# Redesigning a minibinder against a DksA C4-type domain-containing protein

The binder covers a mostly helical face of its target, a DksA C4-type domain-containing protein from Betaproteobacteria. Methionines and other nonpolar side chains form the middle of this face, with charged residues around them.

Target sequence: MNKELDDQLCQRYPKIFDDCRRTMCNDGWFDLLDVLCERLQFWTDHNRAPQVVVSQVKEKWGELSFYGQGGNQEQDGMITMAEGMSARICEHCGKPGTTLVSGEIYLTRCQEHAPSRGSVAAEQ

Starting binder, 63 residues in three helices: VKVNDFFDELLRRFARYYNDEEAAKLRELARLMRLFYRQYRRADAKDRSQFRRAFRAAFRRLR

All structures and binding outcomes here are computer predictions, not measurements. Each candidate is built on the current lead, initially the starting binder, and compared with it. Residues belong to the binder unless marked as the target's.

## p.Glu22Pro and p.Arg52Phe

In the model, p.Glu22Pro with p.Arg52Phe appears to compromise binding. In the current lead, Glu22 in helix 2 rests on target Pro96, and Arg52 in helix 3 on target Thr80. The candidate cannot be placed reliably. Proline may disturb the helix, and phenylalanine removes a positive charge near target Asp76, but neither effect is isolated.

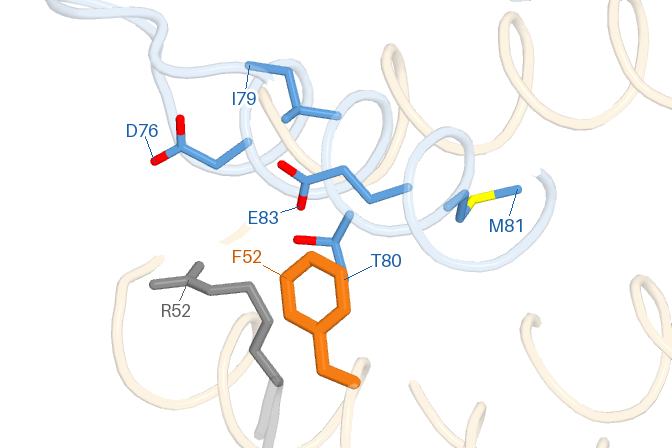
p.Arg52Phe laid onto the earlier pose near target Asp76 and Thr80, with the old side chain gray, the new one orange and target residues blue. In every panel, a dashed line is a polar contact in that particular model; the text goes by what most predictions agree on, which may be fewer bonds.

## p.Arg56Lys and p.Phe59Met

Introduce p.Arg56Lys and p.Phe59Met, and you get a large improvement in predicted binding. Both sit in helix 3. Arg56 pairs with target Glu83, whereas lysine forms salt bridges to both Glu83 and Glu63. Met59 keeps phenylalanine's packing on target Gly84 and Met85 and its backbone hydrogen bond to target Arg88. Elsewhere, Phe36 gains contact with target Met81. Better charge pairing or methionine's flexibility could be responsible. Both changes carry forward.

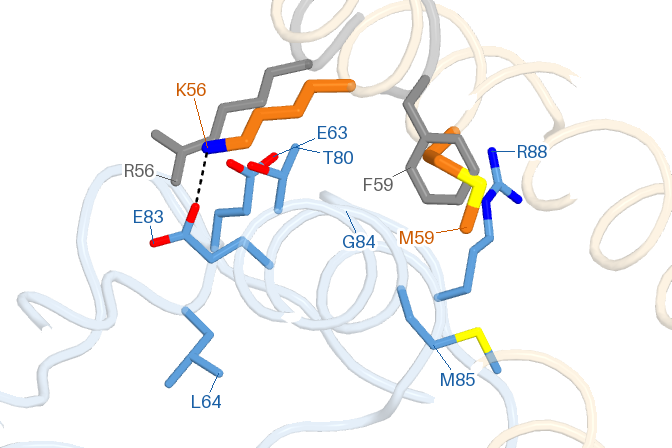
p.Arg56Lys and p.Phe59Met beside target Glu63, Glu83, Gly84 and Met85.

## p.Met33Trp, p.Phe55Trp and p.Lys56Glu

This candidate combines p.Met33Trp, p.Phe55Trp and p.Lys56Glu, and is predicted to bind far more loosely than the current lead. Met33 in helix 2 covers target Met81 and Met85, while Phe55 in helix 3 lies over target Thr80, Met81 and Gly84. No dependable pose emerges. The tryptophans may crowd this patch, and Glu56 would face the target glutamates with a like charge.

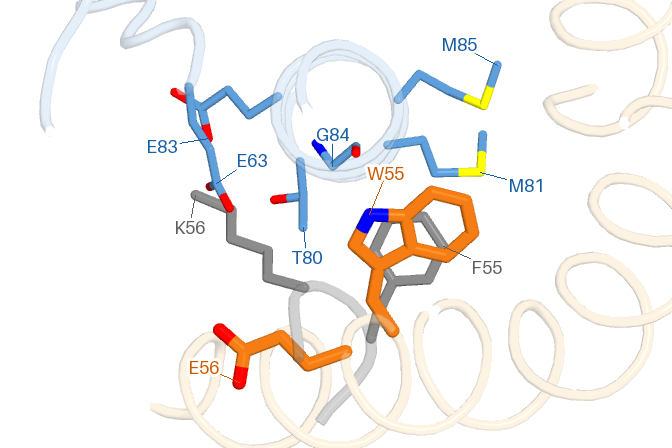
p.Phe55Trp and p.Lys56Glu near target Glu63, Met81, Glu83 and Gly84.

## p.Leu29Met and p.Arg48Glu

Together, p.Leu29Met and p.Arg48Glu leave the binder's modelled hold much looser. In helix 2, Met29 meets target Met85 and Arg88 just as leucine does. In helix 3, Arg48 hydrogen-bonds to target Gln73, which the shorter glutamate only grazes. Phe36 also loses target Thr80 and Met81. The contacts point toward position 48, though they cannot prove it.

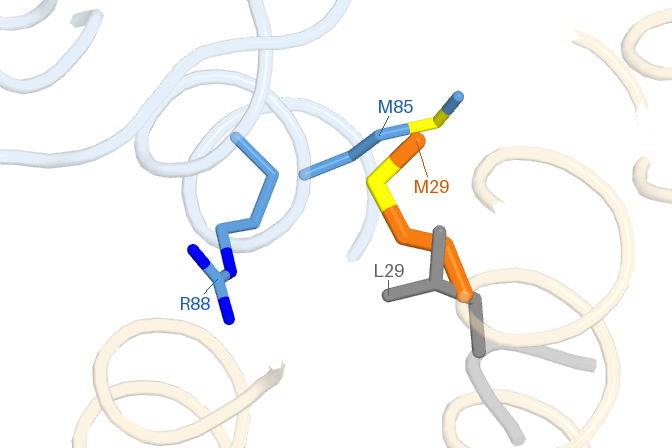
p.Leu29Met beside target Met85 and Arg88.

## p.Tyr18His, p.Glu22Tyr and p.Arg41His

By prediction, p.Tyr18His, p.Glu22Tyr and p.Arg41His appear to compromise binding severely. In the current lead, loop residue Tyr18 and nearby Glu22 both touch target Pro96, and Arg41 in helix 2 forms a salt bridge with target Glu74. Histidine is smaller than tyrosine and usually uncharged, but without a trustworthy pose the cause stays open.

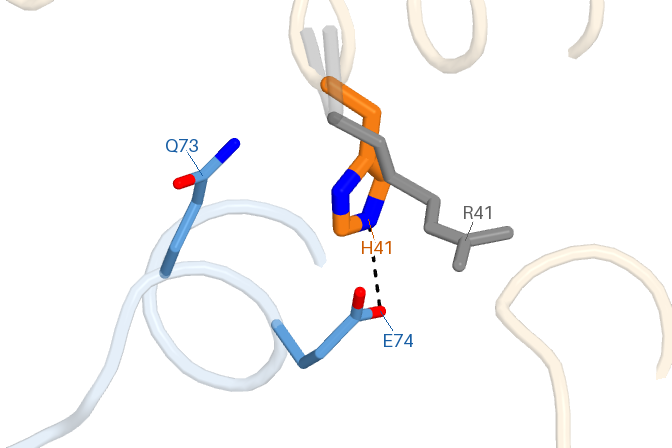
p.Arg41His near target Gln73 and Glu74.

## p.Glu9Gln and p.Glu22Pro

Make p.Glu9Gln and p.Glu22Pro, and the result is a steep decline in predicted binding. Glu9 in helix 1 lies against target Val35, and Glu22 against target Pro96. The candidate's placement is uncertain. Both Pro22 candidates share that problem, which suggests proline disrupts this part of helix 2, although it never appears alone.

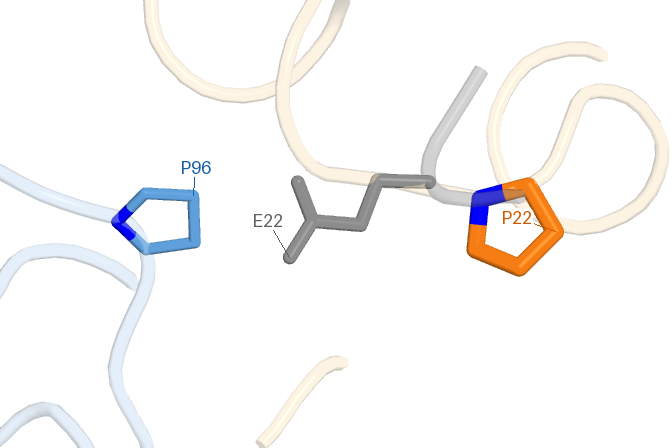
p.Glu22Pro laid onto the earlier pose beside target Pro96.

## p.Arg41Glu and p.Arg52Lys

With p.Arg41Glu and p.Arg52Lys under evaluation, the model gives a tighter binder than the current lead. Glu41 gives up arginine's salt bridge to target Glu74 and only brushes target Gln73. Lys52 keeps the packing on target Thr80 and adds a salt bridge to target Asp76, which also gains a hydrogen bond from Tyr40. The gains around that aspartate plausibly outweigh the loss. This becomes the current lead.

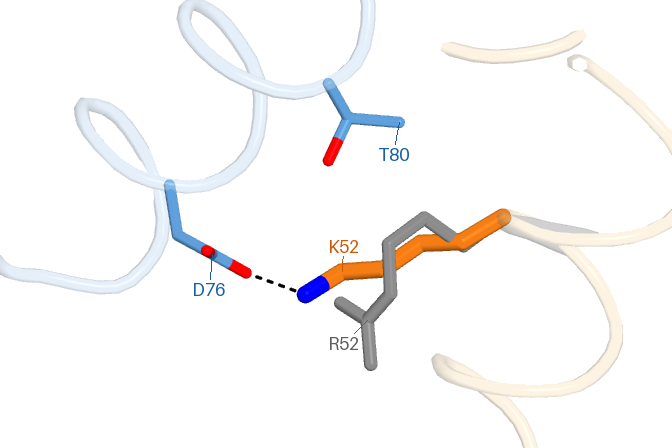
p.Arg52Lys beside target Asp76 and Thr80.

## p.Phe36Asn and p.Arg61Gln

The pair p.Phe36Asn and p.Arg61Gln leaves the predicted grip far weaker. Phe36 in helix 2 packs against target Thr80 and Met81, while Arg61 in helix 3 just skims target Arg88 and Glu123. Neither replacement keeps a steady contact. Losing the aromatic ring is the likelier cause, since small, polar asparagine is a poor partner for methionine.

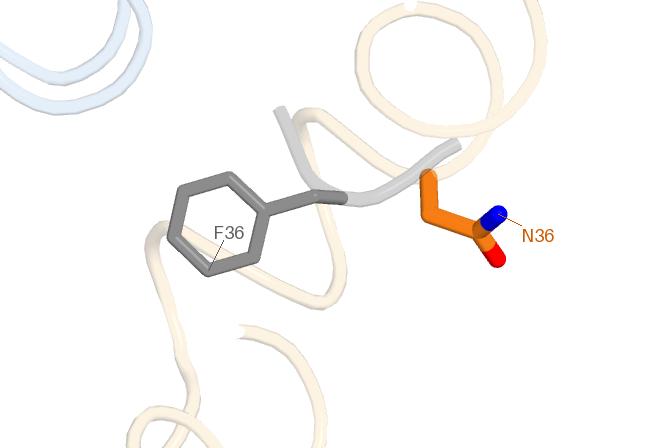
p.Phe36Asn, with the old binder laid onto the new pose and no target residue close enough to draw.

## p.Glu9Ala, p.Lys56Arg and p.Leu62Gln

In the calculation, p.Glu9Ala, p.Lys56Arg and p.Leu62Gln appear to be about neutral. Position 9 trades a glancing contact with target Val35 for packing on target Arg39. Arg56 keeps target Glu83 but loses Glu63. In the tail, Gln62 hydrogen-bonds to target Thr98, where leucine engages target Arg88. Gains and losses may cancel, or lysine's extra reach to Glu63 may matter little. The current lead stays.

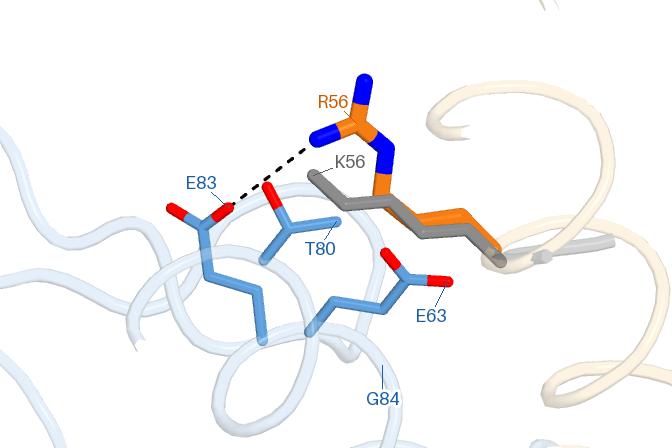
p.Lys56Arg near target Glu63 and Glu83.

## p.Lys2Asn, p.Val3Ile and p.Leu29Met

Introduce p.Lys2Asn, p.Val3Ile and p.Leu29Met, and computed binding improves greatly. Position 2, in the opening loop, hardly touches target Trp43 either way. In helix 1, Val3 rests on that tryptophan, whereas the larger Ile3 reaches target Met78 and Met81. Met29 retains leucine's partners, Val1 gains target Phe42, and Met33 regains target Met81.

Fuller cover of the methionines is a reasonable explanation, though no change is isolated. Met29 is evidently tolerated here, which strengthens the earlier suspicion of Glu48. All three changes carry forward.

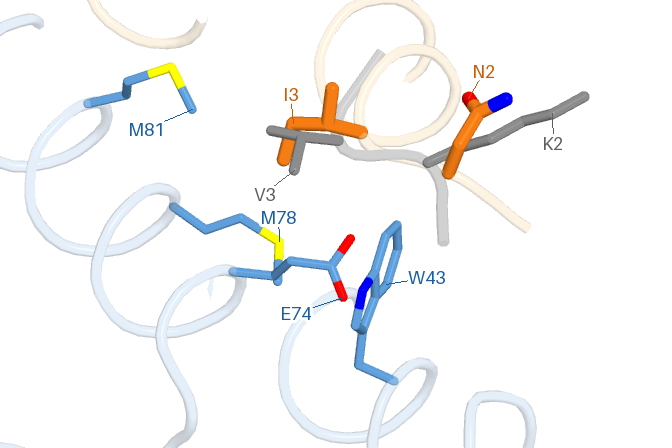
p.Val3Ile and p.Lys2Asn near target Trp43, Met78 and Met81.

## p.Arg13Leu and p.Tyr40Met

Here the changes are p.Arg13Leu and p.Tyr40Met, and the candidate is expected to bind much more loosely. Arg13 in helix 1 forms salt bridges with target Asp31 and Asp34, while leucine only packs on target Asp31 and Val35. Tyr40 in helix 2 hydrogen-bonds to target Asp76 and the backbone of target Gln73. Methionine has no hydroxyl and scarcely reaches Gln73. Either polar loss could account for the drop.

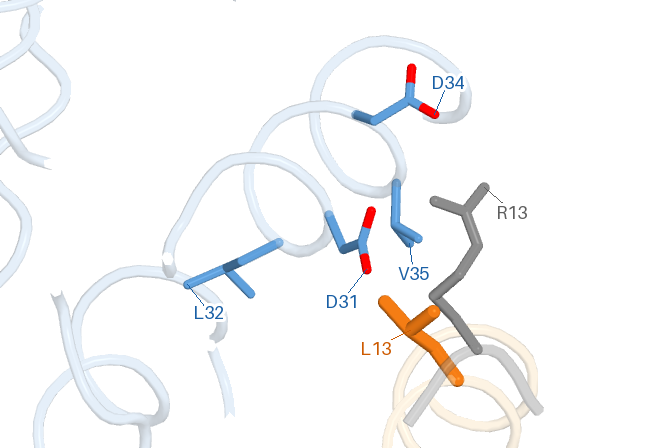
p.Arg13Leu beside target Asp31, Asp34 and Val35.

## p.Tyr17Gly and p.Asp20Arg

Combining p.Tyr17Gly with p.Asp20Arg leaves the modelled hold considerably looser. Tyr17, ending helix 1, hydrogen-bonds to target Asp31 and lies along the target's Gly94–Pro96 loop. Glycine offers only a backbone hydrogen bond to target Lys95, and Arg16 loses its salt bridge to target Asp31. Position 20 in helix 2 has no stable contact before or after, so the missing tyrosine seems the stronger explanation.

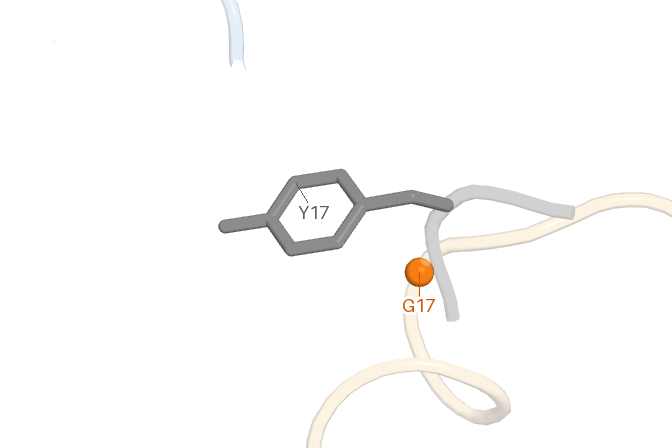
p.Tyr17Gly, with the old binder laid onto the new pose and no target residue near enough to show.

## p.Asp5Glu and p.Met59Gln

According to the model, p.Asp5Glu with p.Met59Gln appears to compromise binding badly. Asp5 in helix 1 only grazes target Arg39 and Trp43, whereas Met59 sits on target Gly84 and Met85. The complex has no convincing pose. Glutamine resembles methionine in size, but its polar amide probably suits this nonpolar spot poorly.

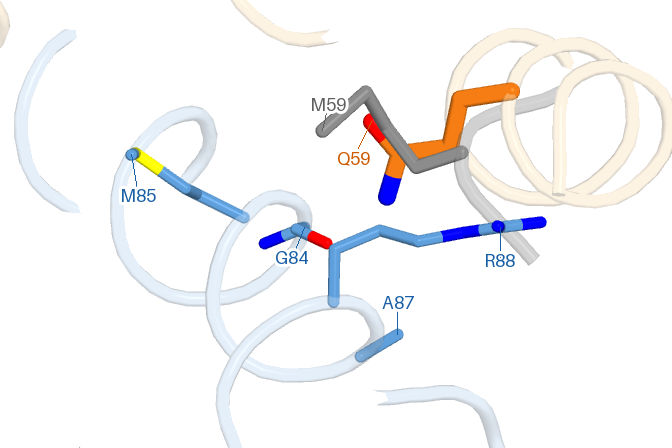
p.Met59Gln laid onto the earlier pose near target Gly84, Met85 and Arg88.

## p.Arg13Trp and p.Met59Gln

Put in p.Arg13Trp and p.Met59Gln, and you get a sharp fall in predicted binding. Again the binder cannot be placed with confidence. Tryptophan cannot reproduce Arg13's salt bridges to target Asp31 and Asp34, and glutamine replaces the nonpolar cover on target Met85. Gln59 is common to this candidate and the previous one, but either change could contribute here.

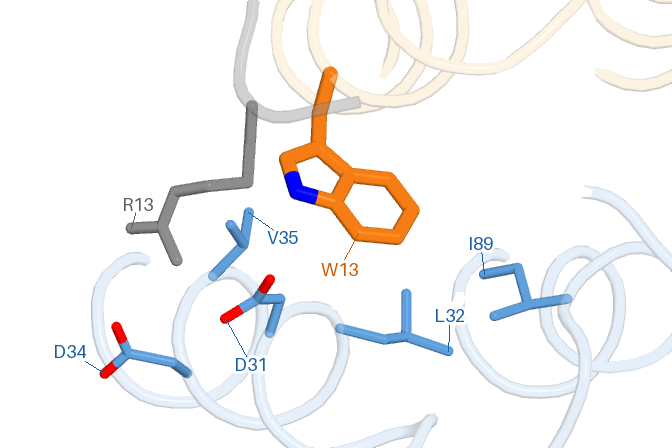
p.Arg13Trp near target Asp31, Asp34 and Val35.

## p.Tyr17His and p.Arg48Lys

The candidate carrying p.Tyr17His and p.Arg48Lys is modelled as a far looser binder than the current lead. Lys48 preserves arginine's hydrogen bond and packing with target Gln73. His17, like glycine before it, makes only a backbone hydrogen bond to target Lys95, and Arg16 again loses target Asp31. The repetition suggests that tyrosine's length and hydroxyl help organize this edge.

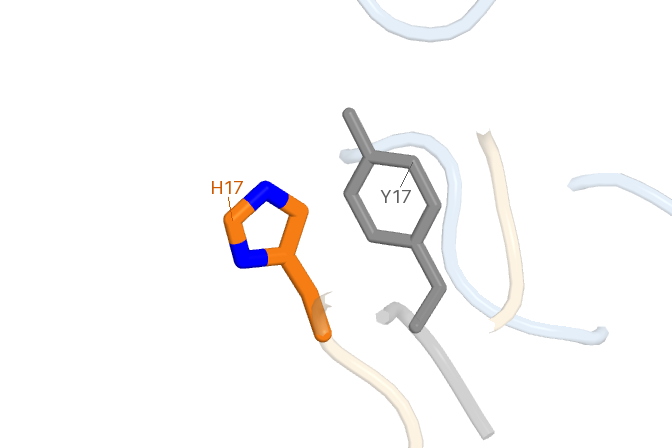
p.Tyr17His, with the old binder laid onto the new pose and no target residue within drawing range.

## p.Glu22Leu and p.Met33Leu

Together, p.Glu22Leu and p.Met33Leu leave the computed hold much weaker. Leu22 packs on target Pro96, which glutamate hardly reaches. Leu33, however, keeps only target Met81, where methionine also covers Met85, and Ile3 loses target Met81. With tryptophan also faring poorly, position 33 may need a long, unbranched side chain.

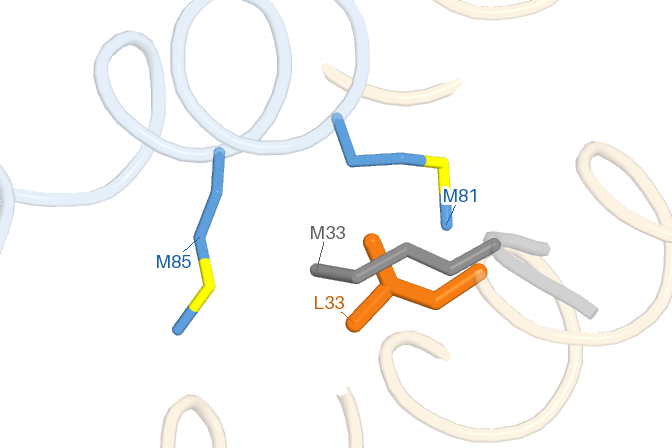
p.Met33Leu beside target Met81 and Met85.

## p.Arg16Lys and p.Tyr18Leu

As modelled, p.Arg16Lys with p.Tyr18Leu appears to compromise binding heavily. Arg16 in helix 1 forms a salt bridge with target Asp31, but the shorter lysine finds no lasting partner. Leu18 still touches target Pro96, as tyrosine does, although Tyr17 loses its contact there. Preserving charge apparently does not guarantee preserving a salt bridge, but the smaller side chain at 18 may also matter.

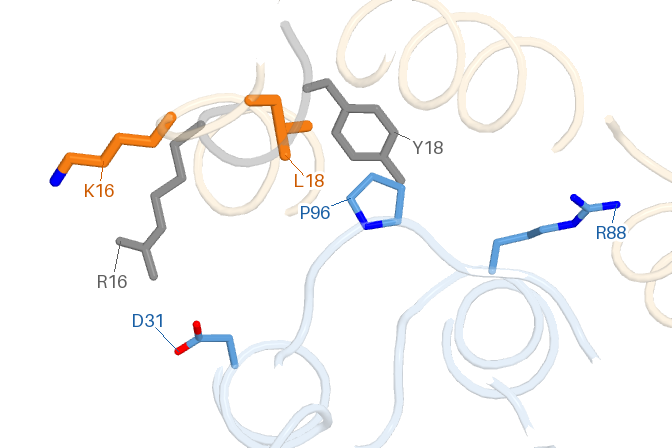
p.Tyr18Leu and p.Arg16Lys near target Asp31, Arg88 and Pro96.

## What this target wants from a binder

The best design carries p.Lys2Asn, p.Val3Ile, p.Leu29Met, p.Arg41Glu, p.Arg52Lys, p.Arg56Lys and p.Phe59Met. It is predicted to bind far better than the start, with a confidently modelled interface.

Final binder: VNINDFFDELLRRFARYYNDEEAAKLREMARLMRLFYRQYERADAKDRSQFKRAFKAAMRRLR

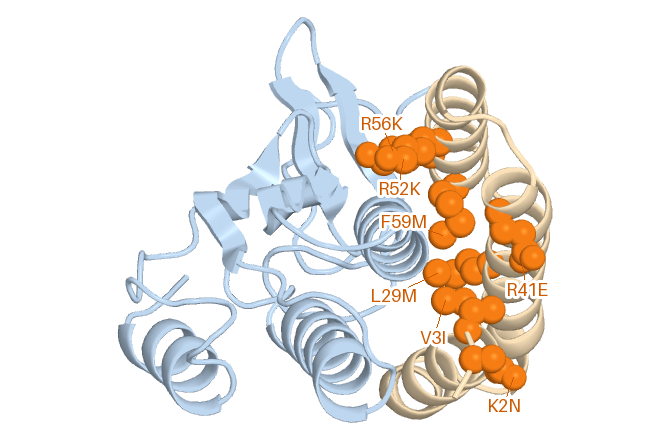
The whole final complex, with the target pale blue, the binder pale orange and side chains that differ from the start as orange spheres.

The predictions favor nonpolar cover over target Met78, Met81 and Met85. Ile3, Phe6, Phe7, Leu10, Phe14, Met29, Met33, Phe36, Tyr37, Phe55 and Met59 supply it, with flexible methionines against target Met85.

Around that core, they favor positive charges and hydrogen-bond donors. Arg13, Arg16 and Tyr17 converge on target Asp31, with Tyr17 and Tyr18 also covering target Pro96. Tyr40, Arg48 and Lys52 serve target Gln73 and Asp76. Lysine or arginine at 56 pairs with target Glu83, and Arg60 with target Glu63 and Glu123. The salt bridge from position 41, by contrast, seems dispensable.

Because the changes come in groups, the cautions are inferences. The predictions argue against polar side chains at 36 and 59, tryptophan at 33 and 55, leucine at 33, proline at 22, glutamate at 48 and 56, and replacing any of the side chains that bond to target Asp31.